Shaping a minibinder for an L7Ae family ribosomal protein

A tyrosine sits near the start of a helix on the target, a ribosomal protein of the L7Ae/L30e/S12e/gadd45 family from Eubacteriales. Together with a nearby methionine, leucine and valine, its ring forms a mostly nonpolar patch, bordered by lysines and glutamates. An 84-residue helical minibinder is modeled against this surface. All structures and binding effects described here are computed, and none has been tested by experiment.

Target sequence: MLDSLQMANNKVVGVKQTNKALAEDKVKTLYLAEDAEMYLVEKLKNTASNKGVEIVFVDSMKKLGKACGIDVSAAAVAILK

Starting binder: SAEAEIDDKILTAIFAVLYLIEKEGPNSEELKEEAKKRFKKVAKAIGASSTTTTTIIVEAAKEYGGLTEEQLKILKEAAEEALQ

Predicted structure:
Amino acid sequence: MLDSLQMANNKVVGVKQTNKALAEDKVKTLYLAEDAEMYLVEKLKNTASNKGVEIVFVDSMKKLGKACGIDVSAAAVAILK
Amino acid sequence: SAEAEIDDKILTAIFAVLYLIEKEGPNSEELKEEAKKRFKKVAKAIGASSTTTTTIIVEAAKEYGGLTEEQLKILKEAAEEALQ
Repeated sequence: MLDSLQMANNKVVGVKQTNKALAEDKVKTLYLAEDAEMYLVEKLKNTASNKGVEIVFVDSMKKLGKACGIDVSAAAVAILK
Repeated sequence: SAEAEIDDKILTAIFAVLYLIEKEGPNSEELKEEAKKRFKKVAKAIGASSTTTTTIIVEAAKEYGGLTEEQLKILKEAAEEALQ
């Protein structure tokens, strides 16, 4: 699961880039951190569900950021089609 | 990065306010309190005037896409009231 995220060349990191990719129907899989703000999680989750995008929850923003190989926490990451 | 964190704060604030507009209505006290809290933090983070901050919020919402003109109008009004 997280191994796929580390190996992906076609990912976007962060709320803004993830939201844009969802709107453009470019997202294969959405990763969401469980400790992200409720408003963020609900909005992205509902958008992804309405578009039939697979959603994977990760325990924390710190773990999600680390899985992407970045120094900072990430609330959302998207793997692109 | 610091820019990405500011962008995430802006979009999260927009999502929170739009959620409360839908659930509680555009005139609810809960909406007004949450908008004030979040949009003031956005203004502080970007270091901008109330008018500039409102413009940035609305433009970010437009870039997000999928919002009606009525939703954008209500969002703008909420930001203007919150940042008075």

The binder's first helix runs across the site, from the target's V15 and K16 to that tyrosine, Y39. Helix 2 reaches target E37 and Y39, while helix 3 meets target K16, N19 and K43. Each variant is compared with the reference, the best design so far, which at first is the starting binder.

D7Y replaces a helix 1 aspartate that lies against the target's K16 and forms a salt bridge with it. The variant underperforms in silico. The model cannot place it reliably, so its contacts are unknown, but losing the charge pair is a plausible cause.

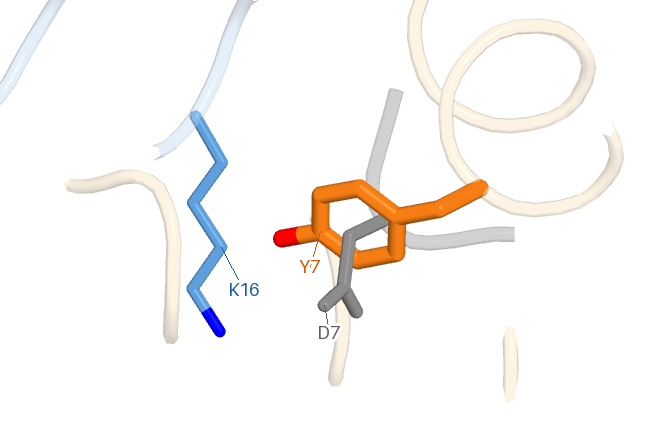
D7Y beside target K16, with the old side chain in gray, the new one in orange and the target in blue. Each close-up shows one of several predicted models, with close polar atoms joined by dashes; the text counts only contacts that most of the models share.

A16M lengthens a small helix 1 side chain that rests against target Y39. Predicted affinity decreases. No dependable binding geometry emerges, though one possibility is that methionine needs more room than the tyrosine ring leaves.

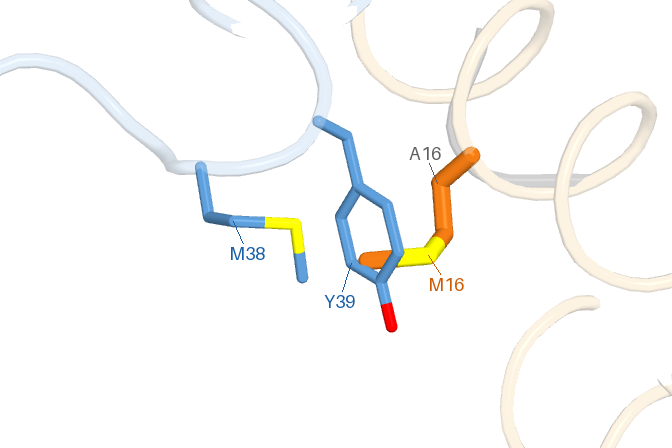
A16M laid onto the earlier design's pose, with target M38 and Y39.

L18Q puts a polar amide in place of a helix 1 leucine that has no consistent contact with the target. This variant scores above the starting binder and becomes the reference. The glutamine just grazes target K43, while binder Y19 gains contact with target M38, and binder E34 with target Y39. A polar group may be a better neighbor for the charged lysine than leucine is.

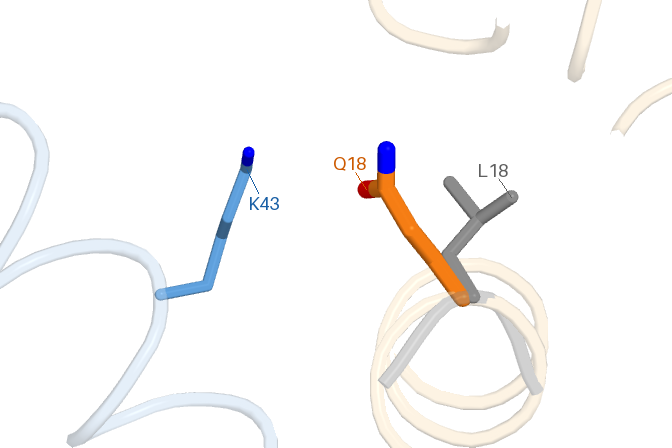
L18Q near target K43.

Q18A trims that glutamine, with its light touch on target K43, to a methyl group. The result is expected to be a weaker binder. Alanine falls short of the target, and although binder Y64 now meets target K16, binder L11 and F15 lose target N19 and binder Y19 loses target M38. Position 18 seems to benefit from a polar side chain with some reach, beyond simply being rid of leucine.

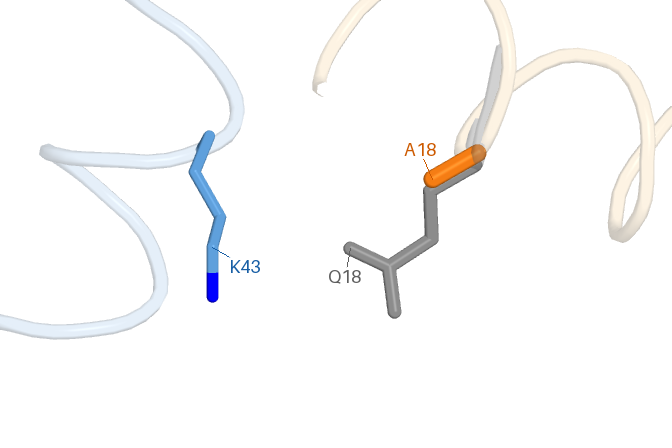
Q18A near target K43.

T12Y introduces a large aromatic ring midway along helix 1, where threonine touches target E37. Predicted affinity decreases sharply. The tyrosine reaches target V15, E37 and L40, but binder D8 loses its contact with target V15 and its hydrogen bonds to the backbone of V15 and K16. The ring probably wedges this part of the interface apart.

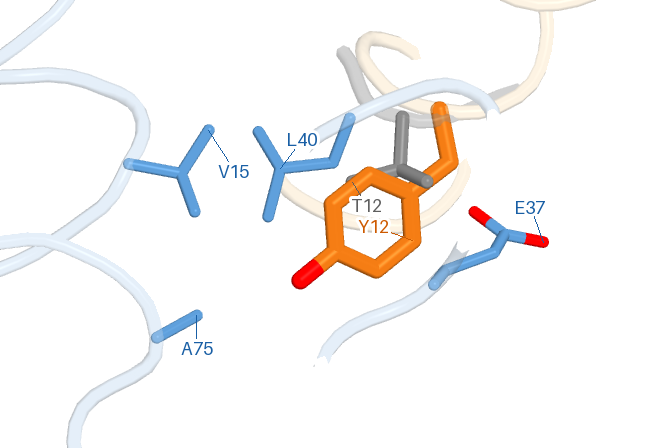
T12Y among target V15, E37, L40 and A75.

Q18E gives the binder a negative charge where glutamine brushes target K43, with almost no change in shape. The variant outperforms the reference in silico and takes its place. The glutamate forms a salt bridge with K43, which apparently outweighs a lost contact between binder L11 and target N19. Because the two side chains are so alike in size, charge is the likely source of the gain.

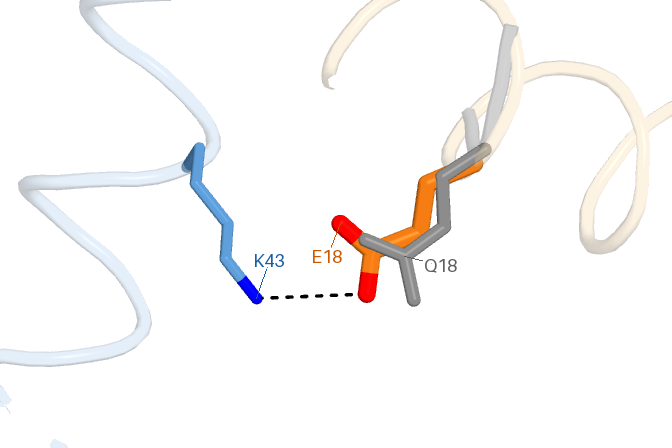
Q18E beside target K43.

E18H exchanges that salt-bridging glutamate for histidine. It scores below the reference. Histidine makes no lasting contact with the target, and binder F15 slips away from target N19. A shorter, mostly neutral side chain is presumably a poor partner for lysine.

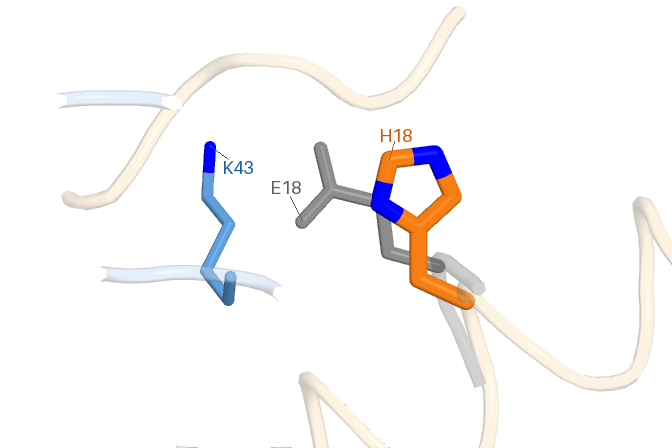
E18H near target K43.

Y64E changes a helix 3 tyrosine that leans on target K43 and hydrogen bonds to it. Predicted affinity increases, and the mutation joins E18 in the reference. The new glutamate hydrogen bonds to target N19, while binder F15 loses its contact there and binder E18 settles more closely against target K43. The gain could come from the new hydrogen bond, from giving E18 more room, or from added negative charge near the target's lysines.

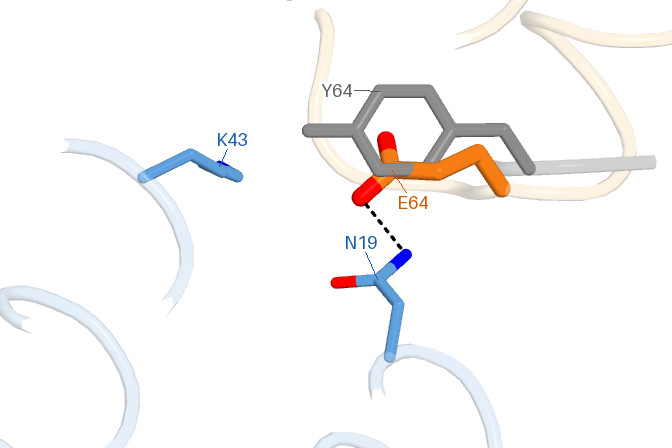
Y64E with target N19 and K43.

E18Q removes the charge from the binder glutamate that now both lies along target K43 and pairs with it. The variant underperforms in silico. Glutamine still reaches the lysine, but offers a hydrogen bond in place of the salt bridge. This suggests that the charge at position 18 remains useful with E64 present.

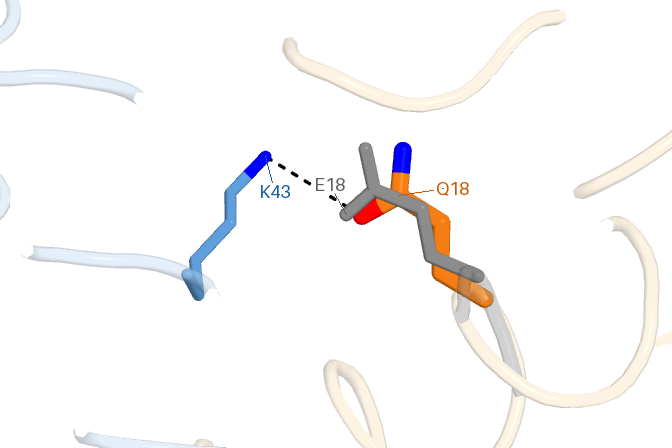
E18Q beside target K43.

T54I makes a helix 3 position more hydrophobic, replacing a threonine that does not engage the target. Predicted affinity is essentially unchanged, and the reference is kept. Isoleucine also stays clear of the target, which probably explains the lack of effect.

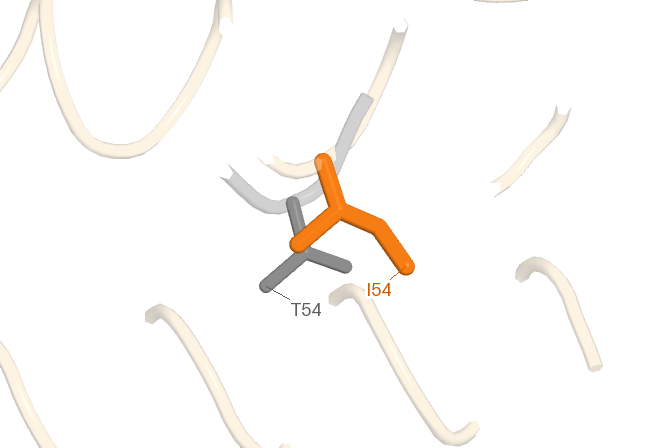
T54I, with no target residue close enough to draw.

D8W places the largest side chain on helix 1, where aspartate touches target V15. This variant is expected to be a much weaker binder. Tryptophan spreads over target V15, E37 and L40, so its contacts alone do not explain the drop. It may fit awkwardly, and it cannot accept the backbone hydrogen bonds that aspartate makes in some of the models.

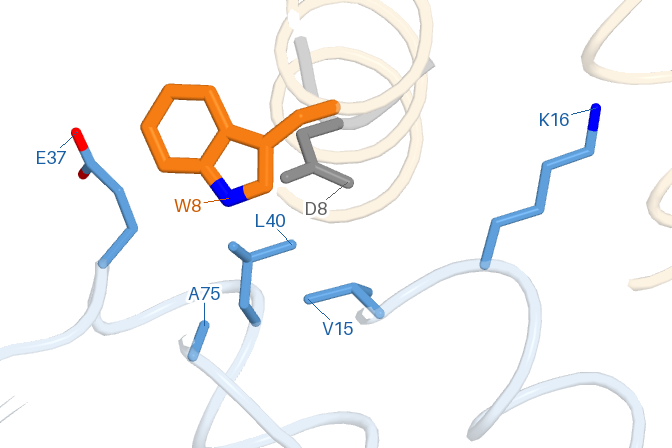
D8W among target V15, K16, E37, L40 and A75.

F15T swaps a helix 1 phenylalanine, nestled against target Y39, L40 and K43, for a small polar residue. It scores far below the reference, and its position on the target is too uncertain to read contacts from. The ring likely serves as a hydrophobic anchor, covering a surface that threonine cannot.

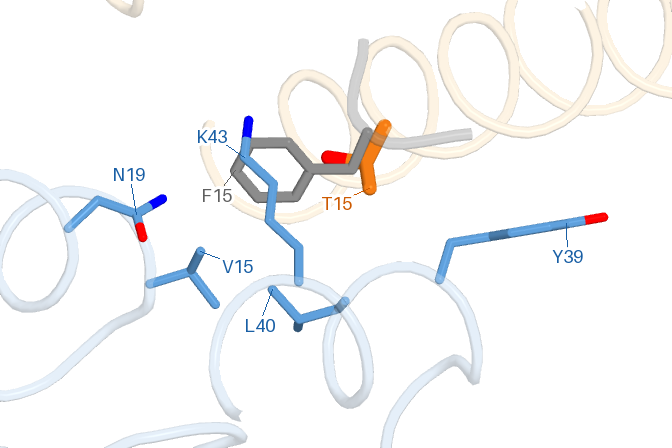
F15T with target V15, N19, Y39, L40 and K43.

A16H sets a polar ring where the binder's alanine meets target Y39. Predicted affinity decreases steeply. Histidine touches Y39 and hydrogen bonds to it, yet binder E34 and R38 both lose that tyrosine, and binder E18 sits less snugly on target K43. Taken with A16M, this suggests that position 16 must stay small so that other residues can close around Y39.

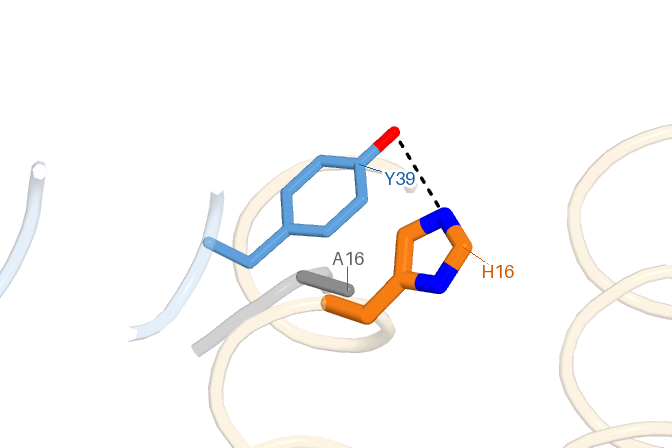
A16H beside target Y39.

E18N shortens and neutralizes the binder's salt bridge partner for target K43. The variant underperforms by a wide margin in silico. Asparagine makes no stable target contact, binder T12 and F15 lose target L40, and binder E34 loses target Y39. Since the longer glutamine costs less against the same reference, reach appears to matter along with charge.

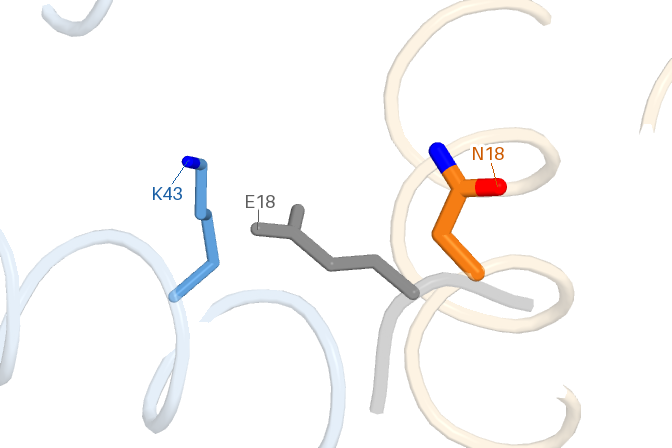
E18N near target K43.

K9L replaces a helix 1 lysine that has no regular partner on the target. It scores about level with the reference and is not carried forward. Leucine finds no partner either, so even this central helix seems to have a position with little say in the interface.

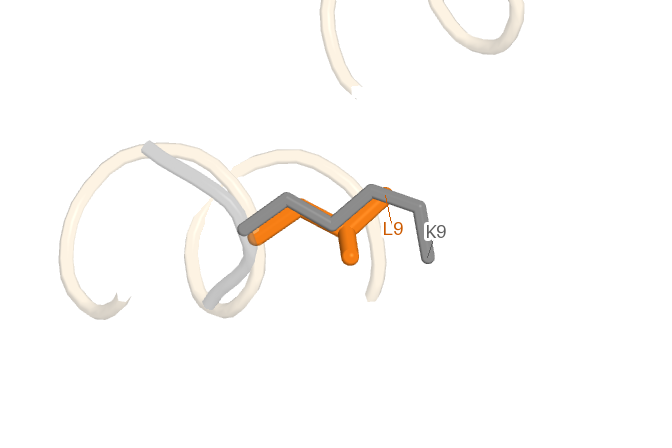
K9L, with no target residue near enough to be shown.

E34Y brings an aromatic ring to helix 2, where glutamate rests against target Y39. The result is expected to be a far weaker binder. The new tyrosine still touches Y39, but binder F15 loses that contact, binder T12 loses target L40, and binder E18 loosens against target K43. Meanwhile, binder D8 regains its backbone hydrogen bonds and F15 meets target N19. The larger residue may tilt the binder away from the nonpolar patch.

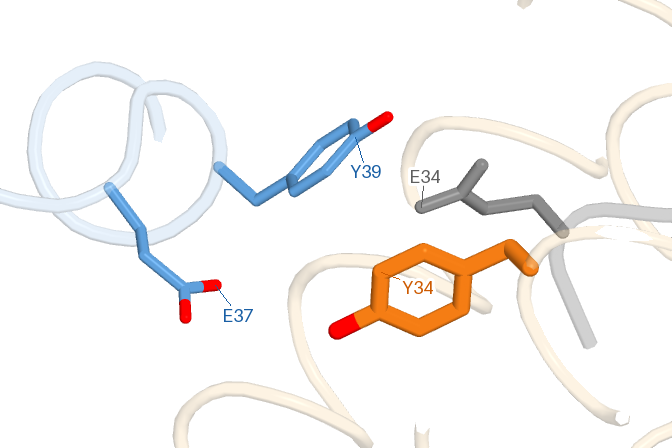
E34Y with target E37 and Y39.

R38I removes a helix 2 arginine that forms a salt bridge with target E37 and lies against target Y39. Predicted affinity holds about steady, and arginine stays in the reference. Isoleucine keeps the Y39 contact and binder E34 gains a hydrogen bond to that tyrosine, while binder D7 sits less closely on target K16. Either the E37 salt bridge contributes little, or the new arrangement makes up for it.

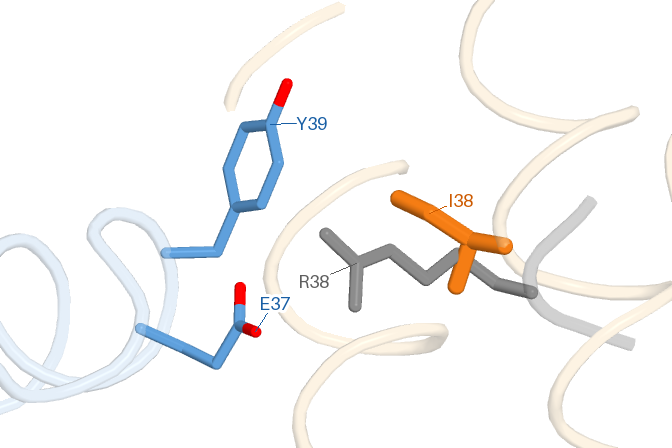
R38I with target E37 and Y39.

T12F substitutes phenylalanine for the binder threonine, which in this reference touches target E37, Y39 and L40. The variant scores below the reference. The ring keeps E37 and L40 but trades Y39 for target V15, and a new salt bridge between binder E64 and target K43 does not rescue it. As with T12Y, the likely problem is too much bulk.

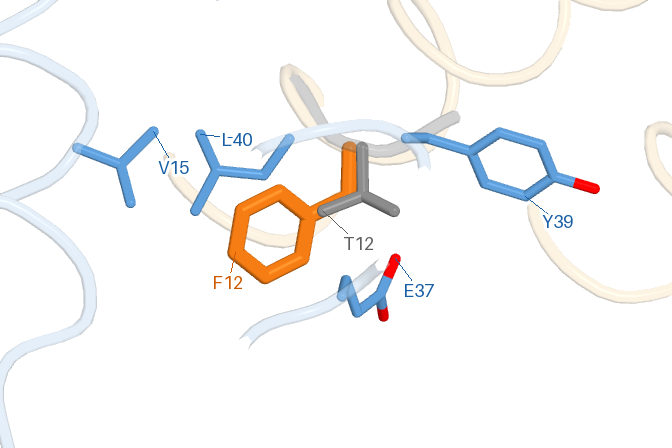
T12F among target V15, E37, Y39 and L40.

The best design overall is L18E/Y64E relative to the starting binder, and its predicted affinity is far higher, with a confidently modeled interface.

Final binder: SAEAEIDDKILTAIFAVEYLIEKEGPNSEELKEEAKKRFKKVAKAIGASSTTTTTIIVEAAKEEGGLTEEQLKILKEAAEEALQ

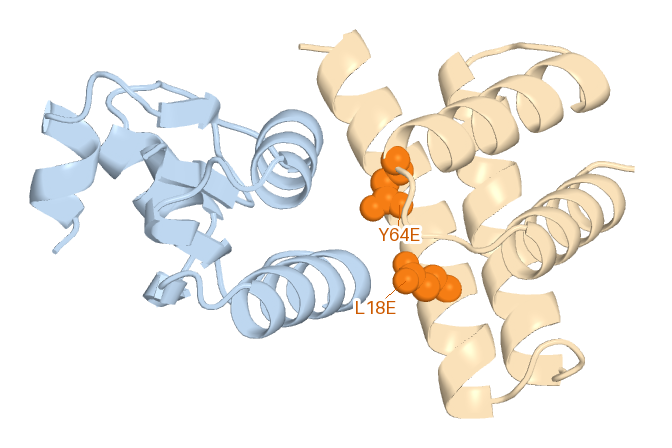
The final complex, with the target in pale blue, the binder in pale orange and the L18E/Y64E side chains as orange spheres.

The predictions favor a binder whose first helix covers the target's nonpolar patch closely. Binder F15 supplies a large hydrophobic ring against target Y39, L40 and K43, while binder L11 covers target V15 and K16. Beside them, compact side chains are preferred, with threonine at position 12 and alanine at 16. Binder Y19, E34 and R38 complete the enclosure of target Y39, and position 38 accepts isoleucine as well.

Around that center, the models favor acidic binder residues: D7 paired with target K16, D8 next to target V15, a full-length glutamate at 18 for target K43, and E64 within hydrogen bonding distance of target N19. They argue against shortening or neutralizing E18, giving up the F15 ring, enlarging A16, or placing aromatic rings at binder positions 7, 8, 12 and 34. On this target, a side chain that fits its space and complements the nearby charge tends to be predicted to do better than one that simply touches more surface.